The surface this antibody Fv covers combines a helical stretch rich in arginine, a patch of nonpolar side chains, and neighboring strands that carry acidic residues, with loops at the rim. It belongs to RelE from Actinomycetota, the mRNA-degrading endonuclease of the RelBE toxin-antitoxin system. All structures and outcomes here are computed, and none comes from a binding measurement.

The target sequence is: MSHSGSYTISYTAAARRQMNRLPLDAAVAMHEHLTGPVADNPRRLGKRLDPPLERLRSTRRGEYRALYEIDDKEILVSVVTVAHRRDAYRSH

The starting design is: VH: QVQLVQSGAEVKKPGASVKVSCKASGYNILTYDINWMRQAPGQGLEWMGWIIPLSGKTKYADKFQGRVTFTLDTSISTAYMELSRLRSDDTAVYYCAREQKSSAALAYWGQGTLVTVSS VL: DVVMTQSPLSLPVTLGQPASISCRSSQSDDGFISDTELHWYLQKPGQSPQLLIYKVSNRFSGVPDRFSGSGSGTDFTLKISRVEAEDVGVYYCMQDLDDVSTFGQGTKLEIK

In silico complex, binder last:
Amino acid sequence: MSHSGSYTISYTAAARRQMNRLPLDAAVAMHEHLTGPVADNPRRLGKRLDPPLERLRSTRRGEYRALYEIDDKEILVSVVTVAHRRDAYRSH
Amino acid sequence: QVQLVQSGAEVKKPGASVKVSCKASGYNILTYDINWMRQAPGQGLEWMGWIIPLSGKTKYADKFQGRVTFTLDTSISTAYMELSRLRSDDTAVYYCAREQKSSAALAYWGQGTLVTVSS
Amino acid sequence: DVVMTQSPLSLPVTLGQPASISCRSSQSDDGFISDTELHWYLQKPGQSPQLLIYKVSNRFSGVPDRFSGSGSGTDFTLKISRVEAEDVGVYYCMQDLDDVSTFGQGTKLEIK
């Protein structure tokens, strides 16, 4: 199913908390990146992660990285993590 | 179909520990946060804390800090809550729940695990 | 620490009549990503809680439209336009703020 319009951006509780802890200029820049280019084409703007996280995509703005999942049924991009790129993901 | 299936009821003596499991299916357990709650007989819901699987970070309610530990085994898609130094007033049904994609709202709940602590 | 206060704690209702439950929080959200994390749950007798309303006014999937939520700041309301027998149970509000989730005390709804 193709979509001709912007996706709605939402934040998980964790991602919202992380956004609220960023330096303000970084938070604004990331929010604009997510609600603009990523919302318009989330598959093009984000790179798919390796297993076991292949349902997530990663996008970068400045020194920060956001992970998100695409839900085509709800036309929704769910942002699950925002972190400094050197701290972003640890093996479990 | 997101499902959370918890381990069975337990009977413990004061001073013991209990470890409740919560097996997730229908999504990748690493993606969305798991919260733990409890409910004593005839009482309201009480939040115990959360774990962020992607980072491993935890938050515990102040009341449980120092007695509770949340862990994950992602290889079997299972979250754990361990409560130590049990007291009779820890008798409760313990729940795991997964957050919604778009909020902290608890959209998917386990069936509950009764832990009875008898003195 | 956030304190959530529900009113009333006991709510006997005649079948088919409206019901209203109040939830007051001691704090409101003022973060950069402003999002009111105020949610409503129903726990039917012998069951796990189920999500009804998320973020003040959004009905969760499968929830009948006779349920509605409203409010802002620190004052929130759950309304049932016409109570049915299946609505019996305990209703909880919950707020997530500053990494902590807090439940209200619960409101027991009964058919009188």

Residues are numbered sequentially along each chain, not by an antibody scheme. Binder residues are marked VH or VL, and unmarked numbered residues belong to the target. Each trial is made on the running best and compared with it.

What happens when VH serine 55 is changed to aspartate in CDR-H2? The design ranks higher and becomes the running best. The serine only grazes His92, and the aspartate keeps no lasting contact with the target. The gains appear elsewhere: VH Leu54 settles against Thr81, while VH Glu99 rests on Thr12 and hydrogen bonds to the backbone of Ala13. The benefit therefore seems indirect, perhaps a small shift in how the loops sit.

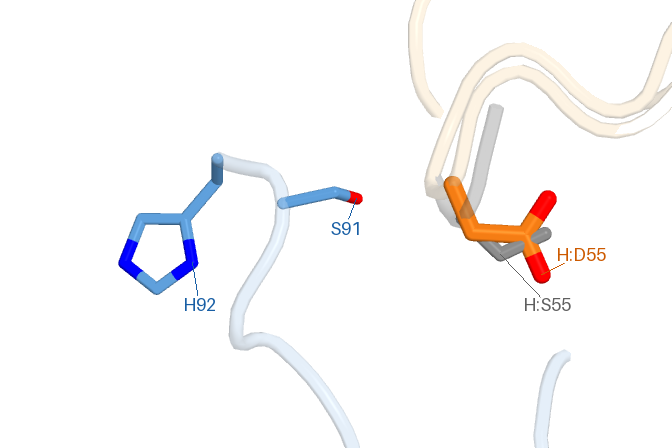
VH serine 55 to aspartate, with the old side chain in gray, the new one in orange, and target residues Ser91 and His92 in blue. Each close-up shows one of several predicted models, with close polar atoms joined by dashes; the description keeps to bonds found in a majority of the models.

How does the design fare with VH aspartate 33 to asparagine in CDR-H1 and VL isoleucine 33 to valine in CDR-L1? Predicted affinity is far lower, and neither replacement is kept. The aspartate lightly touches Ala13, Ala14 and Arg17, the asparagine only Ala14. The valine retains the isoleucine's packing against Tyr11, Arg16 and Met19 and its backbone hydrogen bond to Asn20, but falls short of His31. In CDR-H3, VH Glu99 leaves Thr12 and Ala13, and VH Lys101 loses a backbone hydrogen bond to Ser10. Because the replacements come together, the loss cannot be assigned to either one.

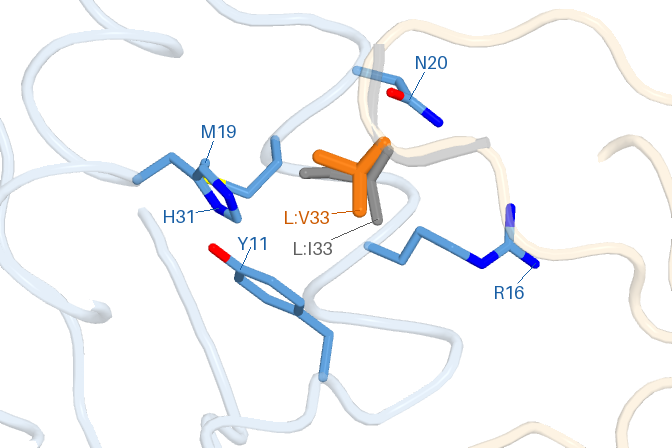
VL isoleucine 33 to valine, beside target residues Tyr11, Arg16, Met19, Asn20 and His31.

What about VH glutamine 100 to serine in CDR-H3, together with VL aspartate 99 to glutamate in CDR-L3? The calculation favors the pair, and both join VH Asp55 in the running best. The serine brushes Thr12, where the glutamine has no settled contact. The longer glutamate still lies against Arg17 and forms a salt bridge with Arg21, though it gives up the aspartate's bridge to Arg17. Elsewhere, VH Ser102 comes off Leu76, and VH Lys101 no longer sits close to the like charge of Arg55. Relief of that repulsion may help, but the contacts do not show which replacement is responsible.

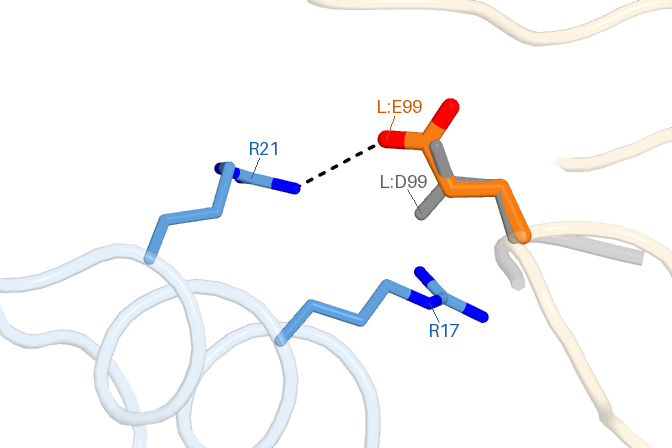
VL aspartate 99 to glutamate, with target residues Arg17 and Arg21.

What follows from reversing that charge, with VL glutamate 99 to arginine? The modelled interaction gets weaker, so the glutamate stays. The arginine still packs against Arg17, but the salt bridge to Arg21 is gone. A position facing target arginines probably suits an acid better than another positive charge.

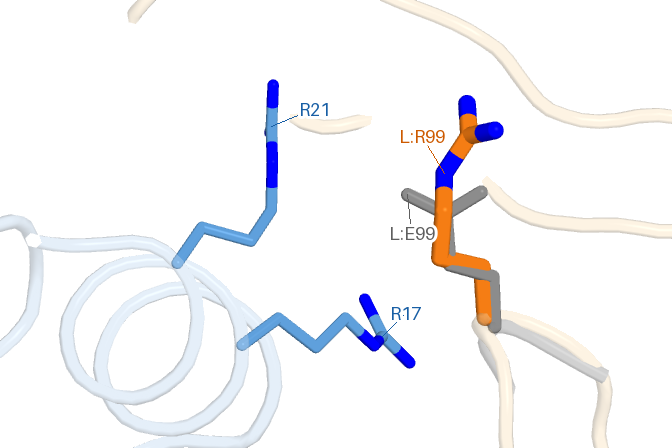
VL glutamate 99 to arginine, next to target residues Arg17 and Arg21.

In CDR-H1, what is the effect of VH tyrosine 32 to threonine? This design ranks far lower and is set aside. The tyrosine lies against Thr12, Glu69 and Val80 and hydrogen bonds to Glu69, combining a broad ring with a polar tip. Threonine also has a hydroxyl, but it is much shorter and makes no stable contact. VH Asn28 loses its hydrogen bond to the backbone of Pro52 as well, so the cost may involve how the surrounding loop adjusts to the new residue.

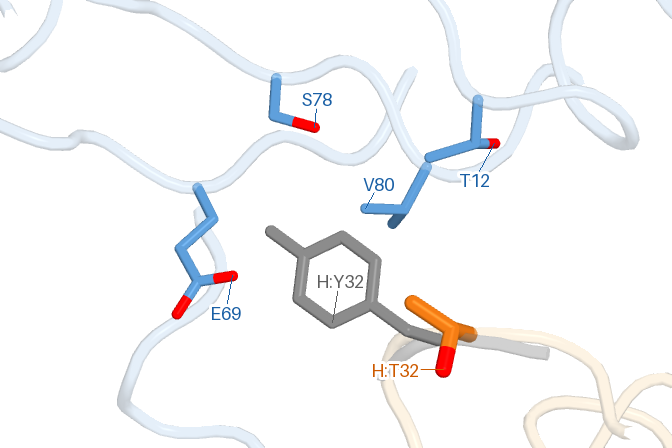
VH tyrosine 32 to threonine, with target residues Thr12, Glu69, Ser78 and Val80.

How is VL isoleucine 33 to glutamine received? It is strongly disfavored by the calculation, and the isoleucine remains. In the running best, the isoleucine nestles among Tyr11, Arg16, Met19 and His31, with backbone hydrogen bonds to Arg16 and Asn20. Glutamine keeps only the contact with Tyr11, and the adjacent VL Phe32 loses Leu24. A polar amide seems a poor match for this largely nonpolar niche.

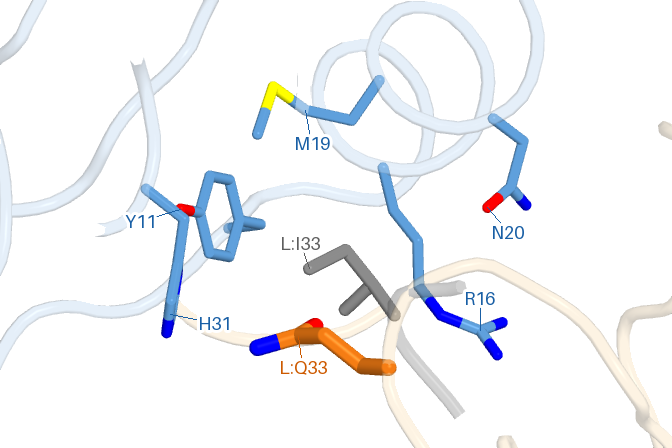
VL isoleucine 33 to glutamine, among target residues Tyr11, Arg16, Met19, Asn20 and His31.

And VL isoleucine 33 to leucine? Predicted affinity is about the same, and the running best is unchanged. Leucine preserves the packing against Tyr11, Arg16 and Met19 and the backbone bonds to Arg16 and Asn20, missing only His31. This suggests that a nonpolar side chain of this size is enough, and that reaching His31 from here is dispensable.

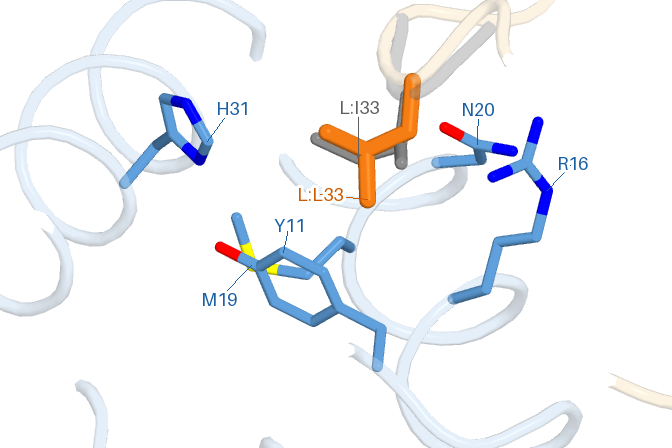
VL isoleucine 33 to leucine, among target residues Tyr11, Arg16, Met19, Asn20 and His31.

What comes of VH aspartate 33 to tyrosine in CDR-H1, combined with VH glutamate 99 to tryptophan in CDR-H3? The result is far inferior by the score and is dropped. Before the change, the aspartate skims Ala14 and Arg17, while the glutamate rests on Thr12 and bonds to the backbone of Ala13. The variant cannot be placed reliably on the target, so its contacts are unknown. Large aromatic rings may crowd the start of the helix, but that is only an inference.

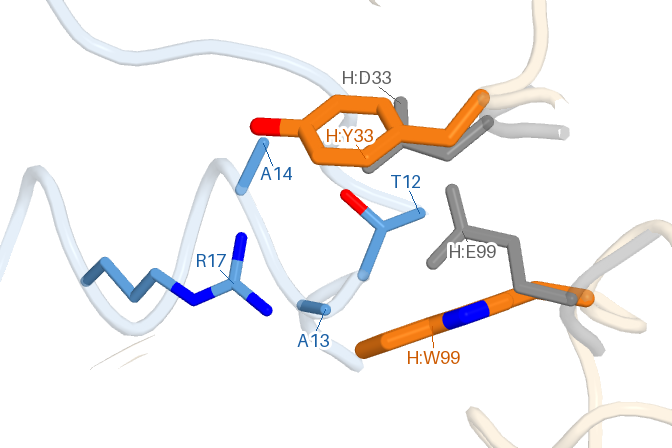
VH glutamate 99 to tryptophan and VH aspartate 33 to tyrosine, laid onto the earlier design's pose, with target residues Thr12, Ala13, Ala14 and Arg17.

Back in CDR-L1, what does VL phenylalanine 32 to threonine do? It lowers predicted affinity, and the phenylalanine is retained. The ring covers Leu24, Ala27, Val28 and His31, and the residue makes a backbone hydrogen bond to Asn20. Threonine manages only a glancing contact with Asn20. VL Asp29 also loses its salt bridge to Arg16, and VH Glu99 parts from Thr12 and Ala13. A small polar side chain apparently cannot stand in for the ring on this hydrophobic patch.

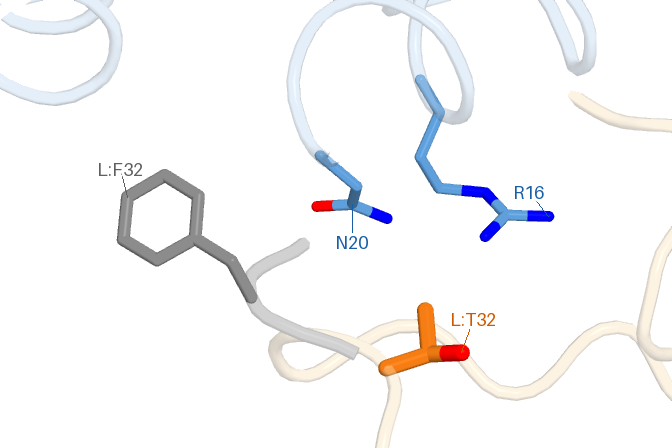
VL phenylalanine 32 to threonine, with the old binder laid onto the new pose and target residues Arg16 and Asn20 drawn.

Where does VH tyrosine 32 to histidine, paired with VL isoleucine 33 to valine, leave the design? It ranks far below the running best and goes no further. Although histidine is aromatic, it holds none of the tyrosine's contacts with Thr12, Glu69 and Val80. The valine keeps most of the isoleucine's packing but loses His31 and the backbone bond to Arg16. The contacts of VH Glu99 and the bond from VH Lys101 to Ser10 also disappear. Either replacement, or both, could be the cause.

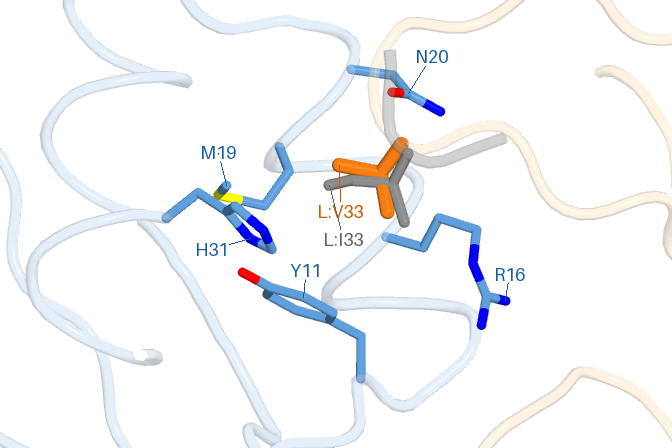
VL isoleucine 33 to valine, with target residues Tyr11, Arg16, Met19, Asn20 and His31.

What if VL isoleucine 33 to valine comes instead with VH alanine 104 to glutamate in CDR-H3? The calculation heavily disfavors this pair, and it is discarded. In the running best, the alanine sits against Ala13 and the isoleucine fills its niche by Tyr11 and Met19. No trustworthy arrangement emerges for the variant, so contacts cannot explain the result. A long, charged side chain may fit poorly in the alanine's place. However, the valine is never tested alone, and its share is unknown.

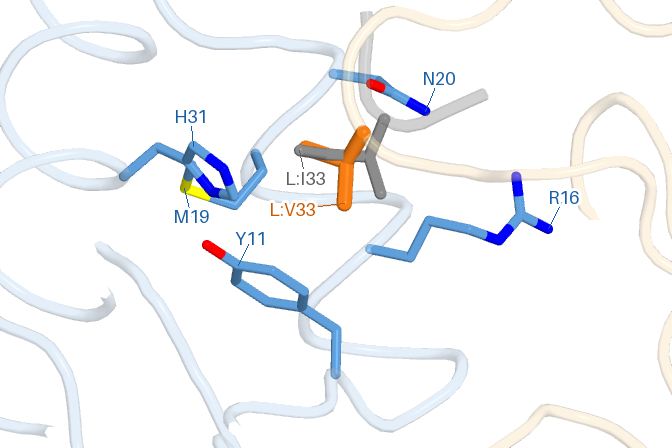
VL isoleucine 33 to valine, shown against target residues Tyr11, Arg16, Met19, Asn20 and His31.

How do VL aspartate 29 to threonine and VL aspartate 35 to glycine, both in CDR-L1, affect the design? The modelled interaction weakens, so both aspartates stay. VL Asp29 forms a salt bridge with Arg16 and VL Asp35 makes a backbone hydrogen bond to it, whereas neither new residue stays in touch with the target. VH Asp33 gains a bridge to Arg17 and VL Ser34 moves against Arg16, but VH Lys101 loses its bridge to Glu69 and VL Phe32 loses Asn20 and Val28. The new contacts seem not to make up for losses spread over both chains.

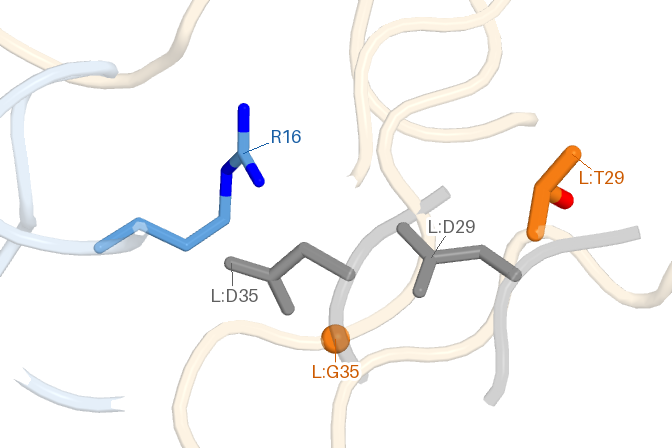
VL aspartate 29 to threonine and VL aspartate 35 to glycine, with target residue Arg16.

What is the outcome of VH tyrosine 32 to leucine? Predicted affinity falls sharply, and the tyrosine is kept. Leucine just reaches Thr12, with no contact to Glu69 or Val80. VH Leu54 picks up Leu56, but VH Asn28 lets go of Pro52 and VH Glu99 of Thr12 and Ala13. Nonpolar bulk alone does not appear to reproduce the tyrosine's fit, and once more the disturbance extends to other residues.

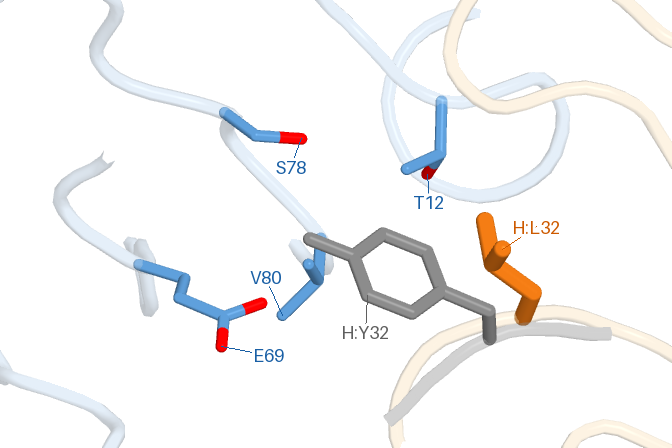
VH tyrosine 32 to leucine, near target residues Thr12, Glu69, Ser78 and Val80.

In CDR-H2, how does VH leucine 54 to threonine compare? By the score it is far inferior, and it is not carried forward. The leucine leans on Leu53 and Thr81. Threonine exchanges that packing for a hydrogen bond to Thr81, while VH Glu99 again loses Thr12 and Ala13. A new hydrogen bond need not repay lost nonpolar contact, since polar groups must give up water to form it, and that may be the case here.

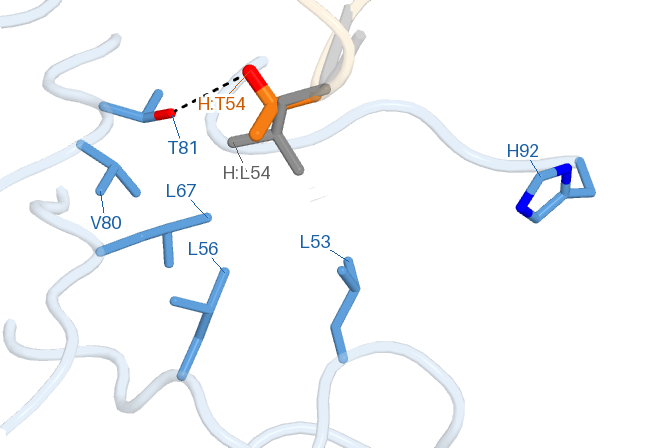
VH leucine 54 to threonine, with target residues Leu53, Leu56, Leu67, Val80, Thr81 and His92.

What does VH lysine 101 to valine bring in CDR-H3? The modelled interaction becomes much weaker, and the lysine stays. It forms salt bridges with Glu69 and Asp71, lies along Leu76, and makes backbone hydrogen bonds to Ser10 and Ser78. Valine retains only Leu76 and the Ser78 bond. The likely reason is that a short, neutral side chain offers neither the reach nor the charge to pair with these acidic strand residues.

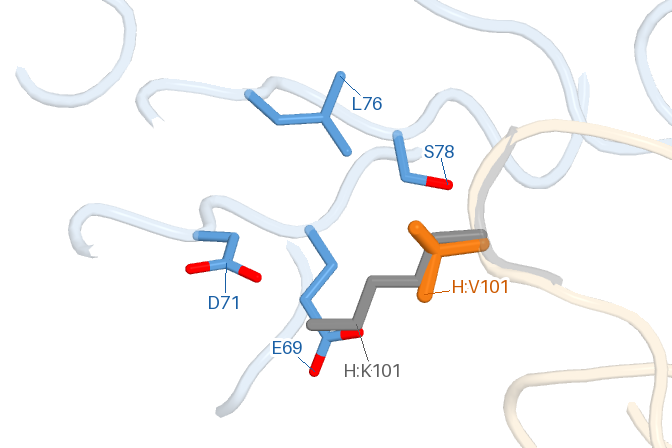
VH lysine 101 to valine, with target residues Glu69, Asp71, Leu76 and Ser78.

What results from VH tyrosine 32 to alanine together with VL aspartate 29 to glutamine? The design ranks about level with the running best and does not displace it. Alanine loses all of the tyrosine's contacts, and glutamine only brushes Arg16 in place of the salt bridge. VH Thr31 gains packing against Leu56 and VL Phe32 against Met19, while VH Lys101 loses its links to Asp71 and Ser78 and VL Ile33 loses Met19. The contacts do not explain why this pair is tolerated when the other trials at VH position 32 fare so badly. It does show that neither the tyrosine nor the aspartate is required in every modelled setting.

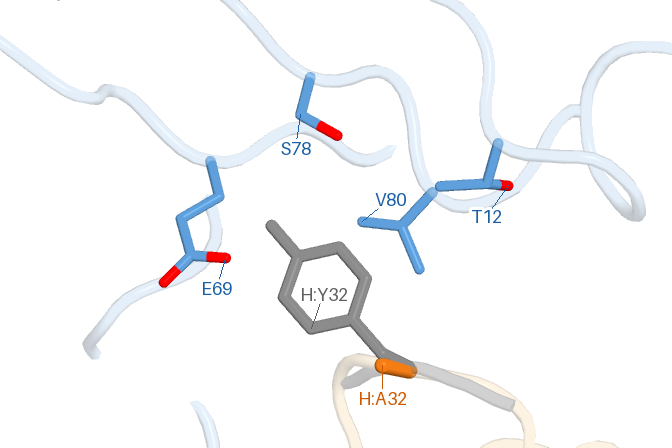
VH tyrosine 32 to alanine, with target residues Thr12, Glu69, Ser78 and Val80.

The best design overall carries VH serine 55 to aspartate, VH glutamine 100 to serine and VL aspartate 99 to glutamate. It ranks far higher than the start, and its interface is predicted with confidence.

Its sequence is: VH: QVQLVQSGAEVKKPGASVKVSCKASGYNILTYDINWMRQAPGQGLEWMGWIIPLDGKTKYADKFQGRVTFTLDTSISTAYMELSRLRSDDTAVYYCARESKSSAALAYWGQGTLVTVSS VL: DVVMTQSPLSLPVTLGQPASISCRSSQSDDGFISDTELHWYLQKPGQSPQLLIYKVSNRFSGVPDRFSGSGSGTDFTLKISRVEAEDVGVYYCMQDLDEVSTFGQGTKLEIK

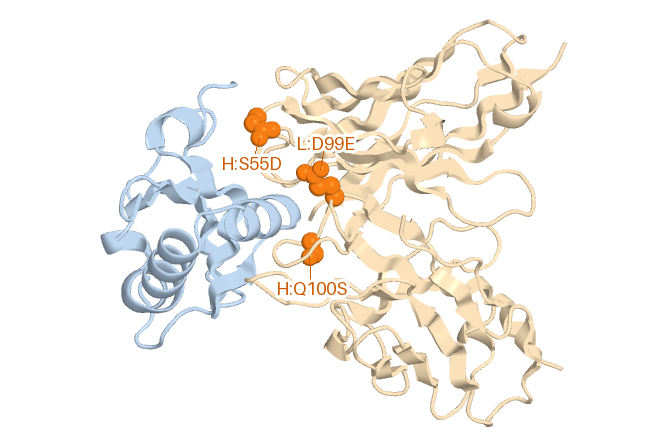
The whole final complex, with the target in pale blue, the binder in pale orange, and the side chains that differ from the start as orange spheres.

On the target's helices, the predictions favor nonpolar side chains from CDR-L1: phenylalanine at VL 32 over Leu24, Ala27 and Val28, and isoleucine or leucine at VL 33 beside Tyr11 and Met19. Acids face the nearby arginines, with the clearest support for VL Glu99 at Arg21. VL Asp96 meets Arg17, and VL Asp29 and VL Asp35 meet Arg16.

On the strands and adjoining loops, the predictions favor a long positive side chain at VH 101 for Glu69 and Asp71, and leucine at VH 54 for Leu53 and Thr81. Tyrosine is the best-supported choice at VH 32, although alanine is tolerated alongside VL Gln29. VH Asp55 is favored despite making no steady contact, and VH Ser100 is favored in combination with VL Glu99. The hold of VH Glu99 on Thr12 and Ala13 looks worth preserving, since many lower-ranked designs lose it.

The calculation argues against threonine at VL 32 or VH 54, glutamine at VL 33, threonine or leucine at VH 32, valine at VH 101, and a positive charge at VL 99. Large rings at VH 33 and VH 99, glutamate at VH 104 and valine at VL 33 also call for caution, though they are disfavored here only as parts of pairs.